# Varying an antibody against an ABM domain-containing protein

The target, a bacterial ABM domain-containing protein: MISREWKCTLPRRHRDGFMEHLYATGVAETSALPGYRGYQILERELPGDVAEVTLVTYWGSLEDIKAFAGEDIGVAVLYPGDEVYELVPETVVRHYGVVGAAWPTGKE

The starting antibody Fv, with heavy (HC) and light (LC) chains each numbered sequentially: VH: EVTLKESGPALVKPTQTLTLTCTFSGFSNPYDVGLSGWIRQPPGKALEWLANIYLSNRKFYNPSLKNRLTISKDTSKNQVVLTMTNMDPVDTATYYCARLANFAFDVWGQGTMVTVSS VL: DIQMTQSPSSLSASVGDRVTITCLASEDVYNSLAWYQQKPGKAPKLLIYAADKLQSGVPSRFSGSGSGTDYTLTISSLQPEDFATYYCQQGDAWPWTFGGGTKVEIK

All structures and binding outcomes here are computed, not measured.

## Step 1: HC L55→Y

Is HC L55→Y a predicted gain or loss for binding?

Result: Seemingly a loss.

In CDR-H2, HC L55 rests against target T25, E29 and Y79, and its backbone hydrogen-bonds to E29. With tyrosine, the complex has no reliable structure, perhaps because the ring is too bulky. The starting design remains the template, the best design so far and the basis for the next swap.

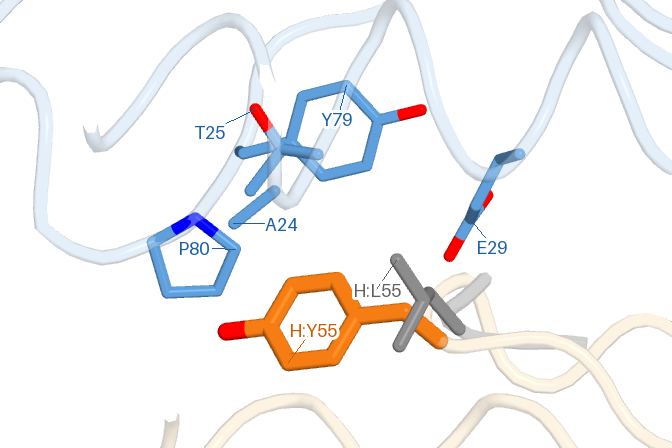
HC L55→Y, with the old side chain gray, the new one orange, and target residues including T25, E29 and Y79 blue. In every panel, a dashed line is a polar contact in that particular model; only those that persist from model to model count as bonds in the text.

## Step 2: HC Y54→L

In the model, does HC Y54→L tighten or loosen the complex?

Result: It loosens it greatly.

HC Y54, also in CDR-H2, lies against target E29, A32 and L33 and hydrogen-bonds to the A32 backbone. Leucine has neither ring nor hydroxyl, which may be why no dependable binding position emerges.

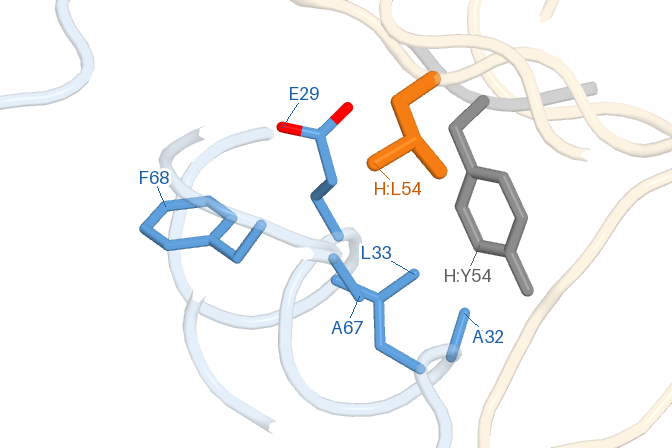
HC Y54→L beside target E29, A32 and L33.

## Step 3: HC L55→I

Does HC L55→I raise, lower or preserve predicted binding?

Result: It raises it, and this variant becomes the template.

Isoleucine keeps leucine's contacts with target T25, E29 and Y79, including the backbone hydrogen bond, while HC L35 now also reaches target E29. The two side chains are equal in size and both hydrophobic, so branching nearer the backbone may simply fit this helix better.

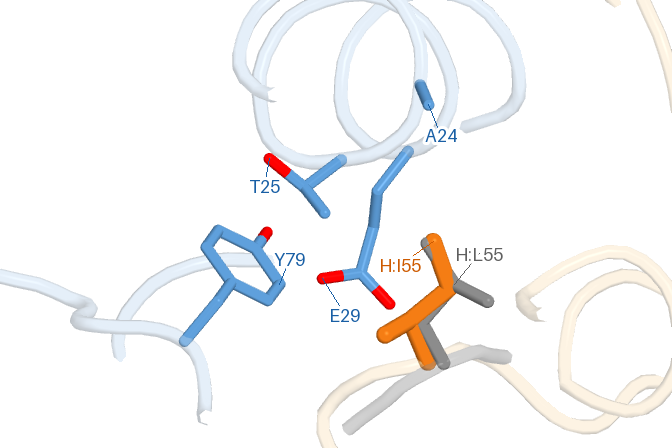
HC L55→I among target A24, T25, E29 and Y79.

## Step 4: LC Y30→N

Does LC Y30→N enhance modelled binding?

Result: No, it reduces it.

Both side chains at this CDR-L1 position touch R37, on a target strand. However, LC D92 loses its backbone hydrogen bond with target G35. Tyrosine's broad ring may steady this edge of the interface better, at least in this template.

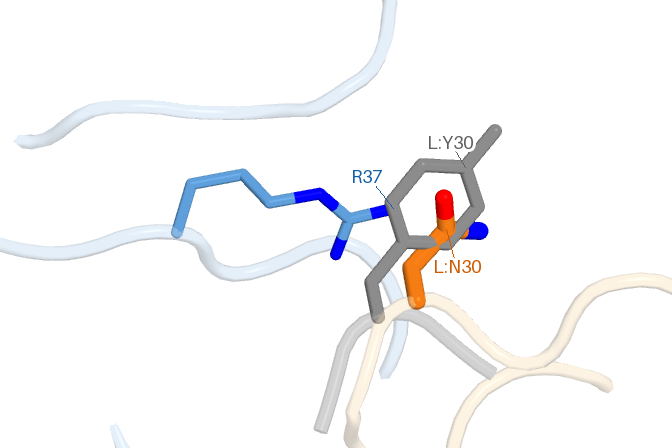
LC Y30→N next to target R37.

## Step 5: HC Y54→W

Consider HC Y54→W. Does computed binding rise, fall or hold?

Result: It falls sharply.

The model cannot place this antibody with any certainty. Tryptophan is aromatic, but larger than tyrosine and without its hydroxyl, suggesting that a ring alone does not satisfy the site around target A32.

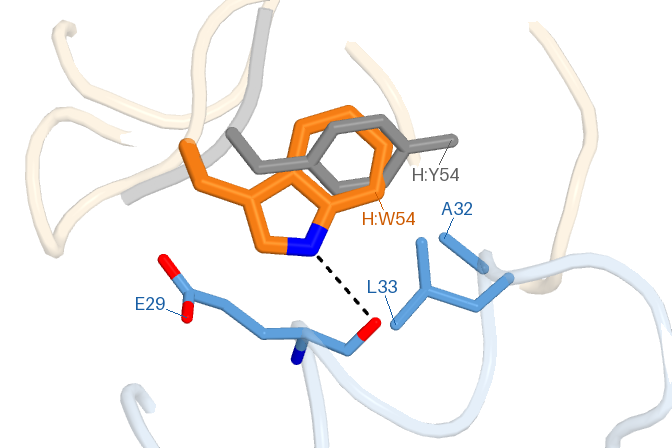
HC Y54→W with target E29, A32 and L33.

## Step 6: HC Y54→I

Going by the prediction, is HC Y54→I a swap you'd regret ordering?

Result: Probably; expected binding gets worse.

Isoleucine still meets target E29 and L33 but gives up both the packing and the hydrogen bond at A32. New contacts, from HC F60 to target L33 and from HC L100 to target A32, apparently fail to compensate.

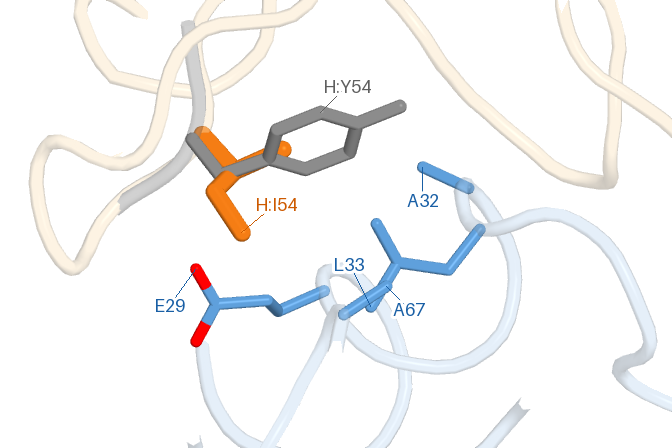
HC Y54→I near target E29, A32, L33 and A67.

## Step 7: LC Y30→E and LC D92→L

Are LC Y30→E and LC D92→L together a gain or a loss for predicted binding?

Result: Seemingly a large loss.

In the template, LC Y30 leans on target R37, while LC D92 in CDR-L3 forms a salt bridge with it and a backbone hydrogen bond with target G35. The variant gives no trustworthy structure. Leucine cannot form that salt bridge, but the effects of the two swaps cannot be separated.

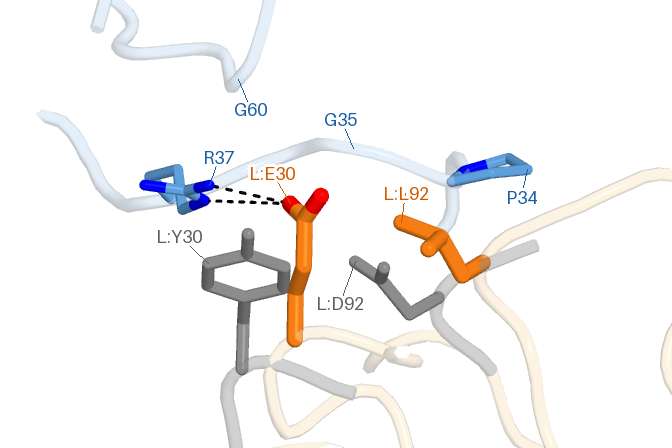
LC Y30→E and LC D92→L around target P34, G35 and R37.

## Step 8: HC R58→Q

Does HC R58→Q tighten or loosen the modelled complex?

Result: It loosens it.

In the current template, HC R58 of CDR-H2 only grazes target A67, F68, A69 and G70. The shorter, uncharged glutamine brushes just A67 and F68. Such faint contacts do not explain the decline.

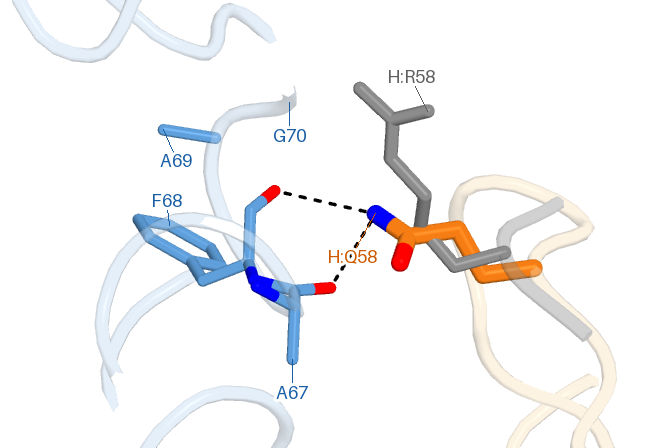
HC R58→Q alongside target A67, F68, A69 and G70.

## Step 9: HC I55→R and LC W94→F

Do HC I55→R and LC W94→F raise, lower or preserve expected binding?

Result: They lower it substantially.

HC I55 normally sits against target T25, E29 and Y79, and LC W94, in CDR-L3, against target P34. The variant finds no convincing arrangement. A long, charged side chain at the first site or a smaller ring at the second could be responsible.

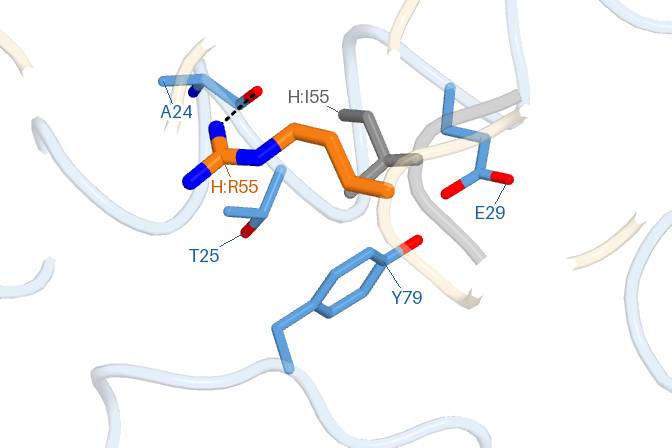
HC I55→R amid target A24, T25, E29 and Y79.

## Step 10: HC L100→I

Does HC L100→I enhance predicted binding?

Result: No, it reduces it.

Leucine at this CDR-H3 position hardly reaches target A32, whereas isoleucine packs against it. The closer contact leaves the loss unexplained, and shows that more contact need not mean a better design.

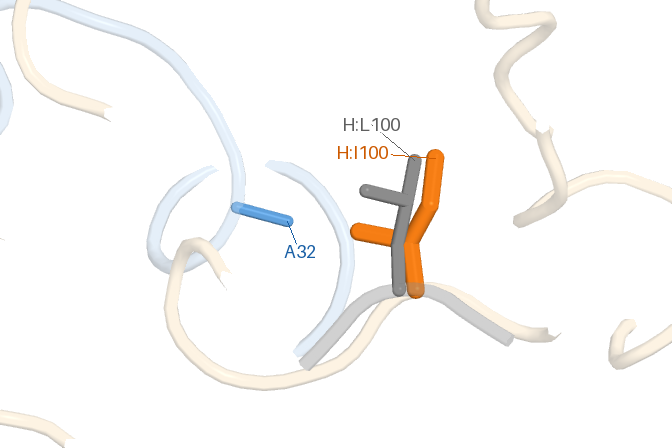
HC L100→I beside target A32.

## Step 11: LC Y30→L

Consider LC Y30→L. Does it raise, lower or preserve modelled binding?

Result: It lowers it markedly.

Tyrosine lies against target R37, but with leucine the antibody's placement is uncertain. Arginine often pairs well with aromatic faces and polar groups. Leucine offers neither, which may be why it fares worse than asparagine.

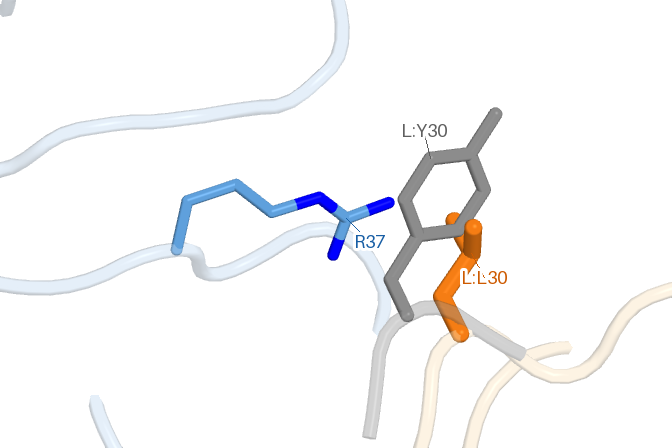
LC Y30→L with target R37.

## Step 12: HC R58→G

Would you regret ordering HC R58→G, judging by the model?

Result: Not really; predicted binding is about the same, and the template stays.

Glycine makes no lasting contact with the target. Arginine's light touch on target A67 through G70 therefore seems to contribute little.

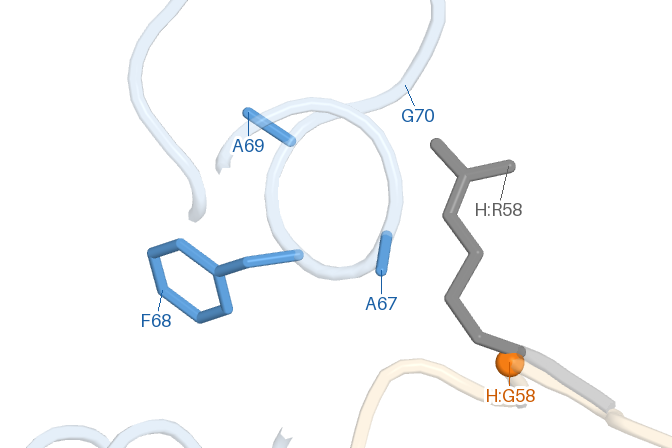
HC R58→G near target A67, F68, A69 and G70.

## Step 13: HC R58→H

Is HC R58→H a gain or a loss for computed binding?

Result: Seemingly a loss.

Histidine replaces arginine's glancing contacts with a hydrogen bond to the backbone of target A67. Since glycine is tolerated with no steady contact at all, the contacts offer no clear reason for the drop.

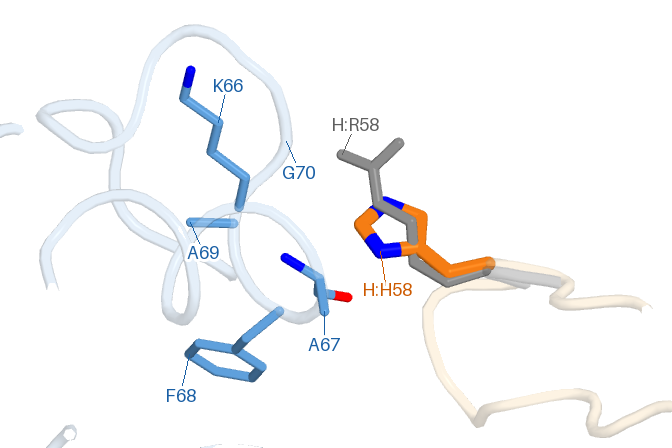
HC R58→H beside target K66 through G70.

## Step 14: HC L35→I and HC F103→G

In the model, do HC L35→I and HC F103→G tighten or loosen the complex?

Result: They tighten it, and both enter the template.

In CDR-H1, HC I35 keeps leucine's contact with target A28 but not E29. In CDR-H3, HC G103 retains the backbone hydrogen bond with target S31 while shedding the ring's packing against target L33 and Y36. Elsewhere, HC S56 loses a hydrogen bond to target E29, and HC L100 and LC W96 settle onto target A32. Removing the ring may let these neighbours close in, though neither swap can take the credit alone.

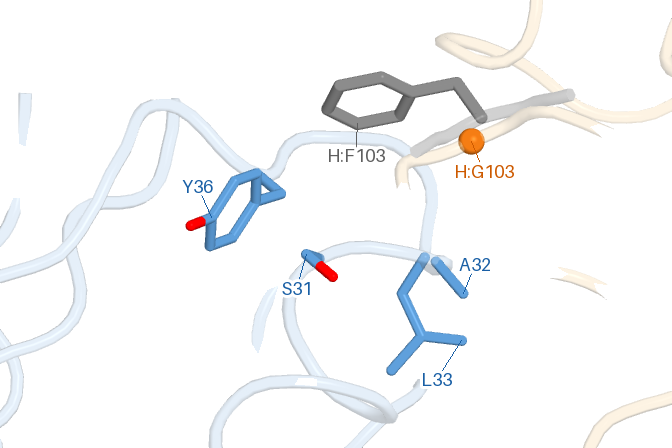
HC F103→G with target S31, A32, L33 and Y36.

## Step 15: HC I55→F and LC Y30→K

Do HC I55→F and LC Y30→K raise, lower or preserve predicted binding?

Result: They lower it steeply.

No reliable complex emerges. Phenylalanine may crowd isoleucine's site by target T25, E29 and Y79, while lysine puts a positive charge where tyrosine meets the positive target R37. Either or both could matter.

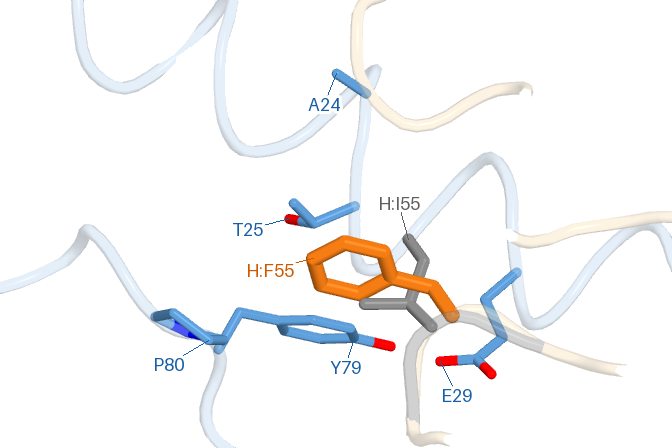
HC I55→F near target T25, E29 and Y79.

## Step 16: LC W96→F

Does LC W96→F enhance computed binding?

Result: Yes, and the swap joins the template.

Tryptophan at this CDR-L3 position contacts target A32; phenylalanine instead meets P34 in the adjoining loop. HC S56 also regains its hydrogen bond to target E29. Aromatic rings often stack well on proline, and the smaller ring may reach it more comfortably.

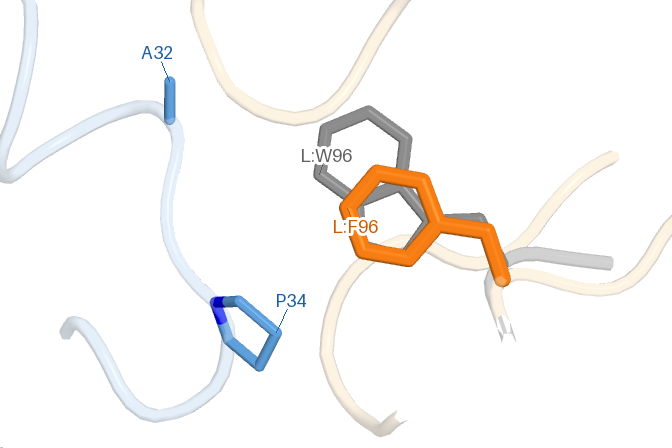
LC W96→F beside target A32 and P34.

## Step 17: HC Y54→W and LC W94→Y

Consider HC Y54→W with LC W94→Y. Does expected binding rise, fall or hold?

Result: It falls a long way.

HC W54 keeps the packing on target E29, A32 and L33 but lacks the hydrogen bond to A32. LC Y94 leaves target P34 and merely skims A32. The antibody shifts: HC Y31 trades its contacts with target H21 and T25, and its hydrogen bond to the P80 backbone, for packing on P80 and G81. HC N29 gains a hydrogen bond to target Y85. Step 5 suggests HC W54 could suffice for the loss, leaving the other swap's share unknown.

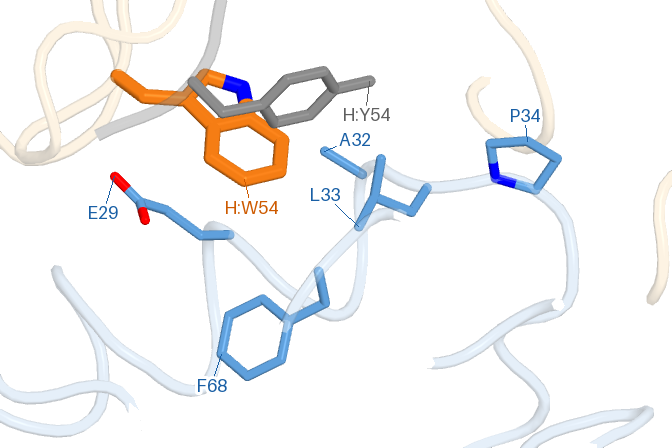
HC Y54→W among target E29, A32, L33, P34 and F68.

## Step 18: HC N29→R and LC Y30→N

Is HC N29→R with LC Y30→N an order you'd expect to regret?

Result: Not really; modelled binding is roughly unchanged, and the template stays.

HC position 29, in CDR-H1, only brushes target A24 either way. LC N30 keeps tyrosine's contact with target R37, while HC Y31 loses its hold on target H21, T25 and P80. The contacts do not explain why LC N30 is tolerated here but not in step 4; the partner swap or the newer template may be responsible.

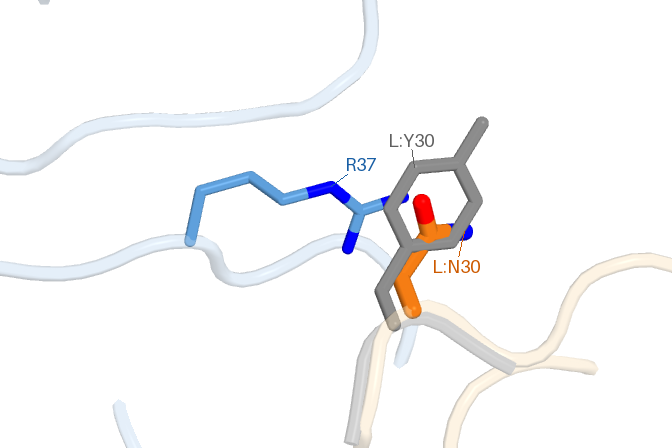
LC Y30→N alongside target R37.

## The best design

The template from step 16 is the best overall, with far better predicted binding than the start. It carries HC L35→I, HC L55→I, HC F103→G and LC W96→F.

Its sequence: VH: EVTLKESGPALVKPTQTLTLTCTFSGFSNPYDVGISGWIRQPPGKALEWLANIYISNRKFYNPSLKNRLTISKDTSKNQVVLTMTNMDPVDTATYYCARLANGAFDVWGQGTMVTVSS VL: DIQMTQSPSSLSASVGDRVTITCLASEDVYNSLAWYQQKPGKAPKLLIYAADKLQSGVPSRFSGSGSGTDYTLTISSLQPEDFATYYCQQGDAWPFTFGGGTKVEIK

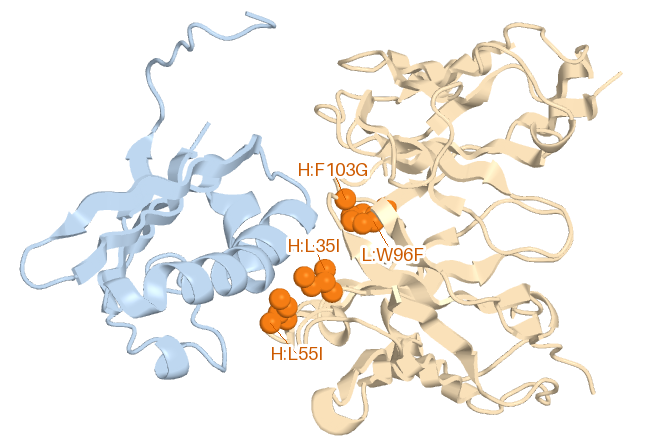
The whole final complex, with the target pale blue, the binder pale orange and side chains that differ from the start as orange spheres.

## What this target wants

The predictions favor a close CDR-H2 fit on the target helix bearing T25, E29 and A32. Keep tyrosine at HC 54, where it combines packing with a hydrogen bond to the target backbone; leucine, isoleucine and tryptophan all do worse. HC 55 prefers a compact hydrophobic side chain, with isoleucine best among those tried. Nearby, HC S56 hydrogen-bonds to target E29, HC I35 meets target A28 and E29 in the final model, and HC Y31 spans target H21, T25 and P80.

On the light chain, the models favor aromatic LC W94 and F96 against target P34, with LC Y30 and acidic LC D92 engaging target R37. In CDR-H3, they prefer leucine to isoleucine at HC 100, and favor glycine at HC 103 when paired with HC I35. HC R58 hydrogen-bonds to the backbone of target K66 and A67 in the final model, although glycine does about as well in an earlier template.

The predictions argue against replacing HC Y54, and against tyrosine at HC 55, leucine at LC 30, and glutamine or histidine at HC 58. Phenylalanine or arginine at HC 55, a charge at LC 30, and replacements for LC D92 or W94 also look risky, though that evidence comes only from paired swaps.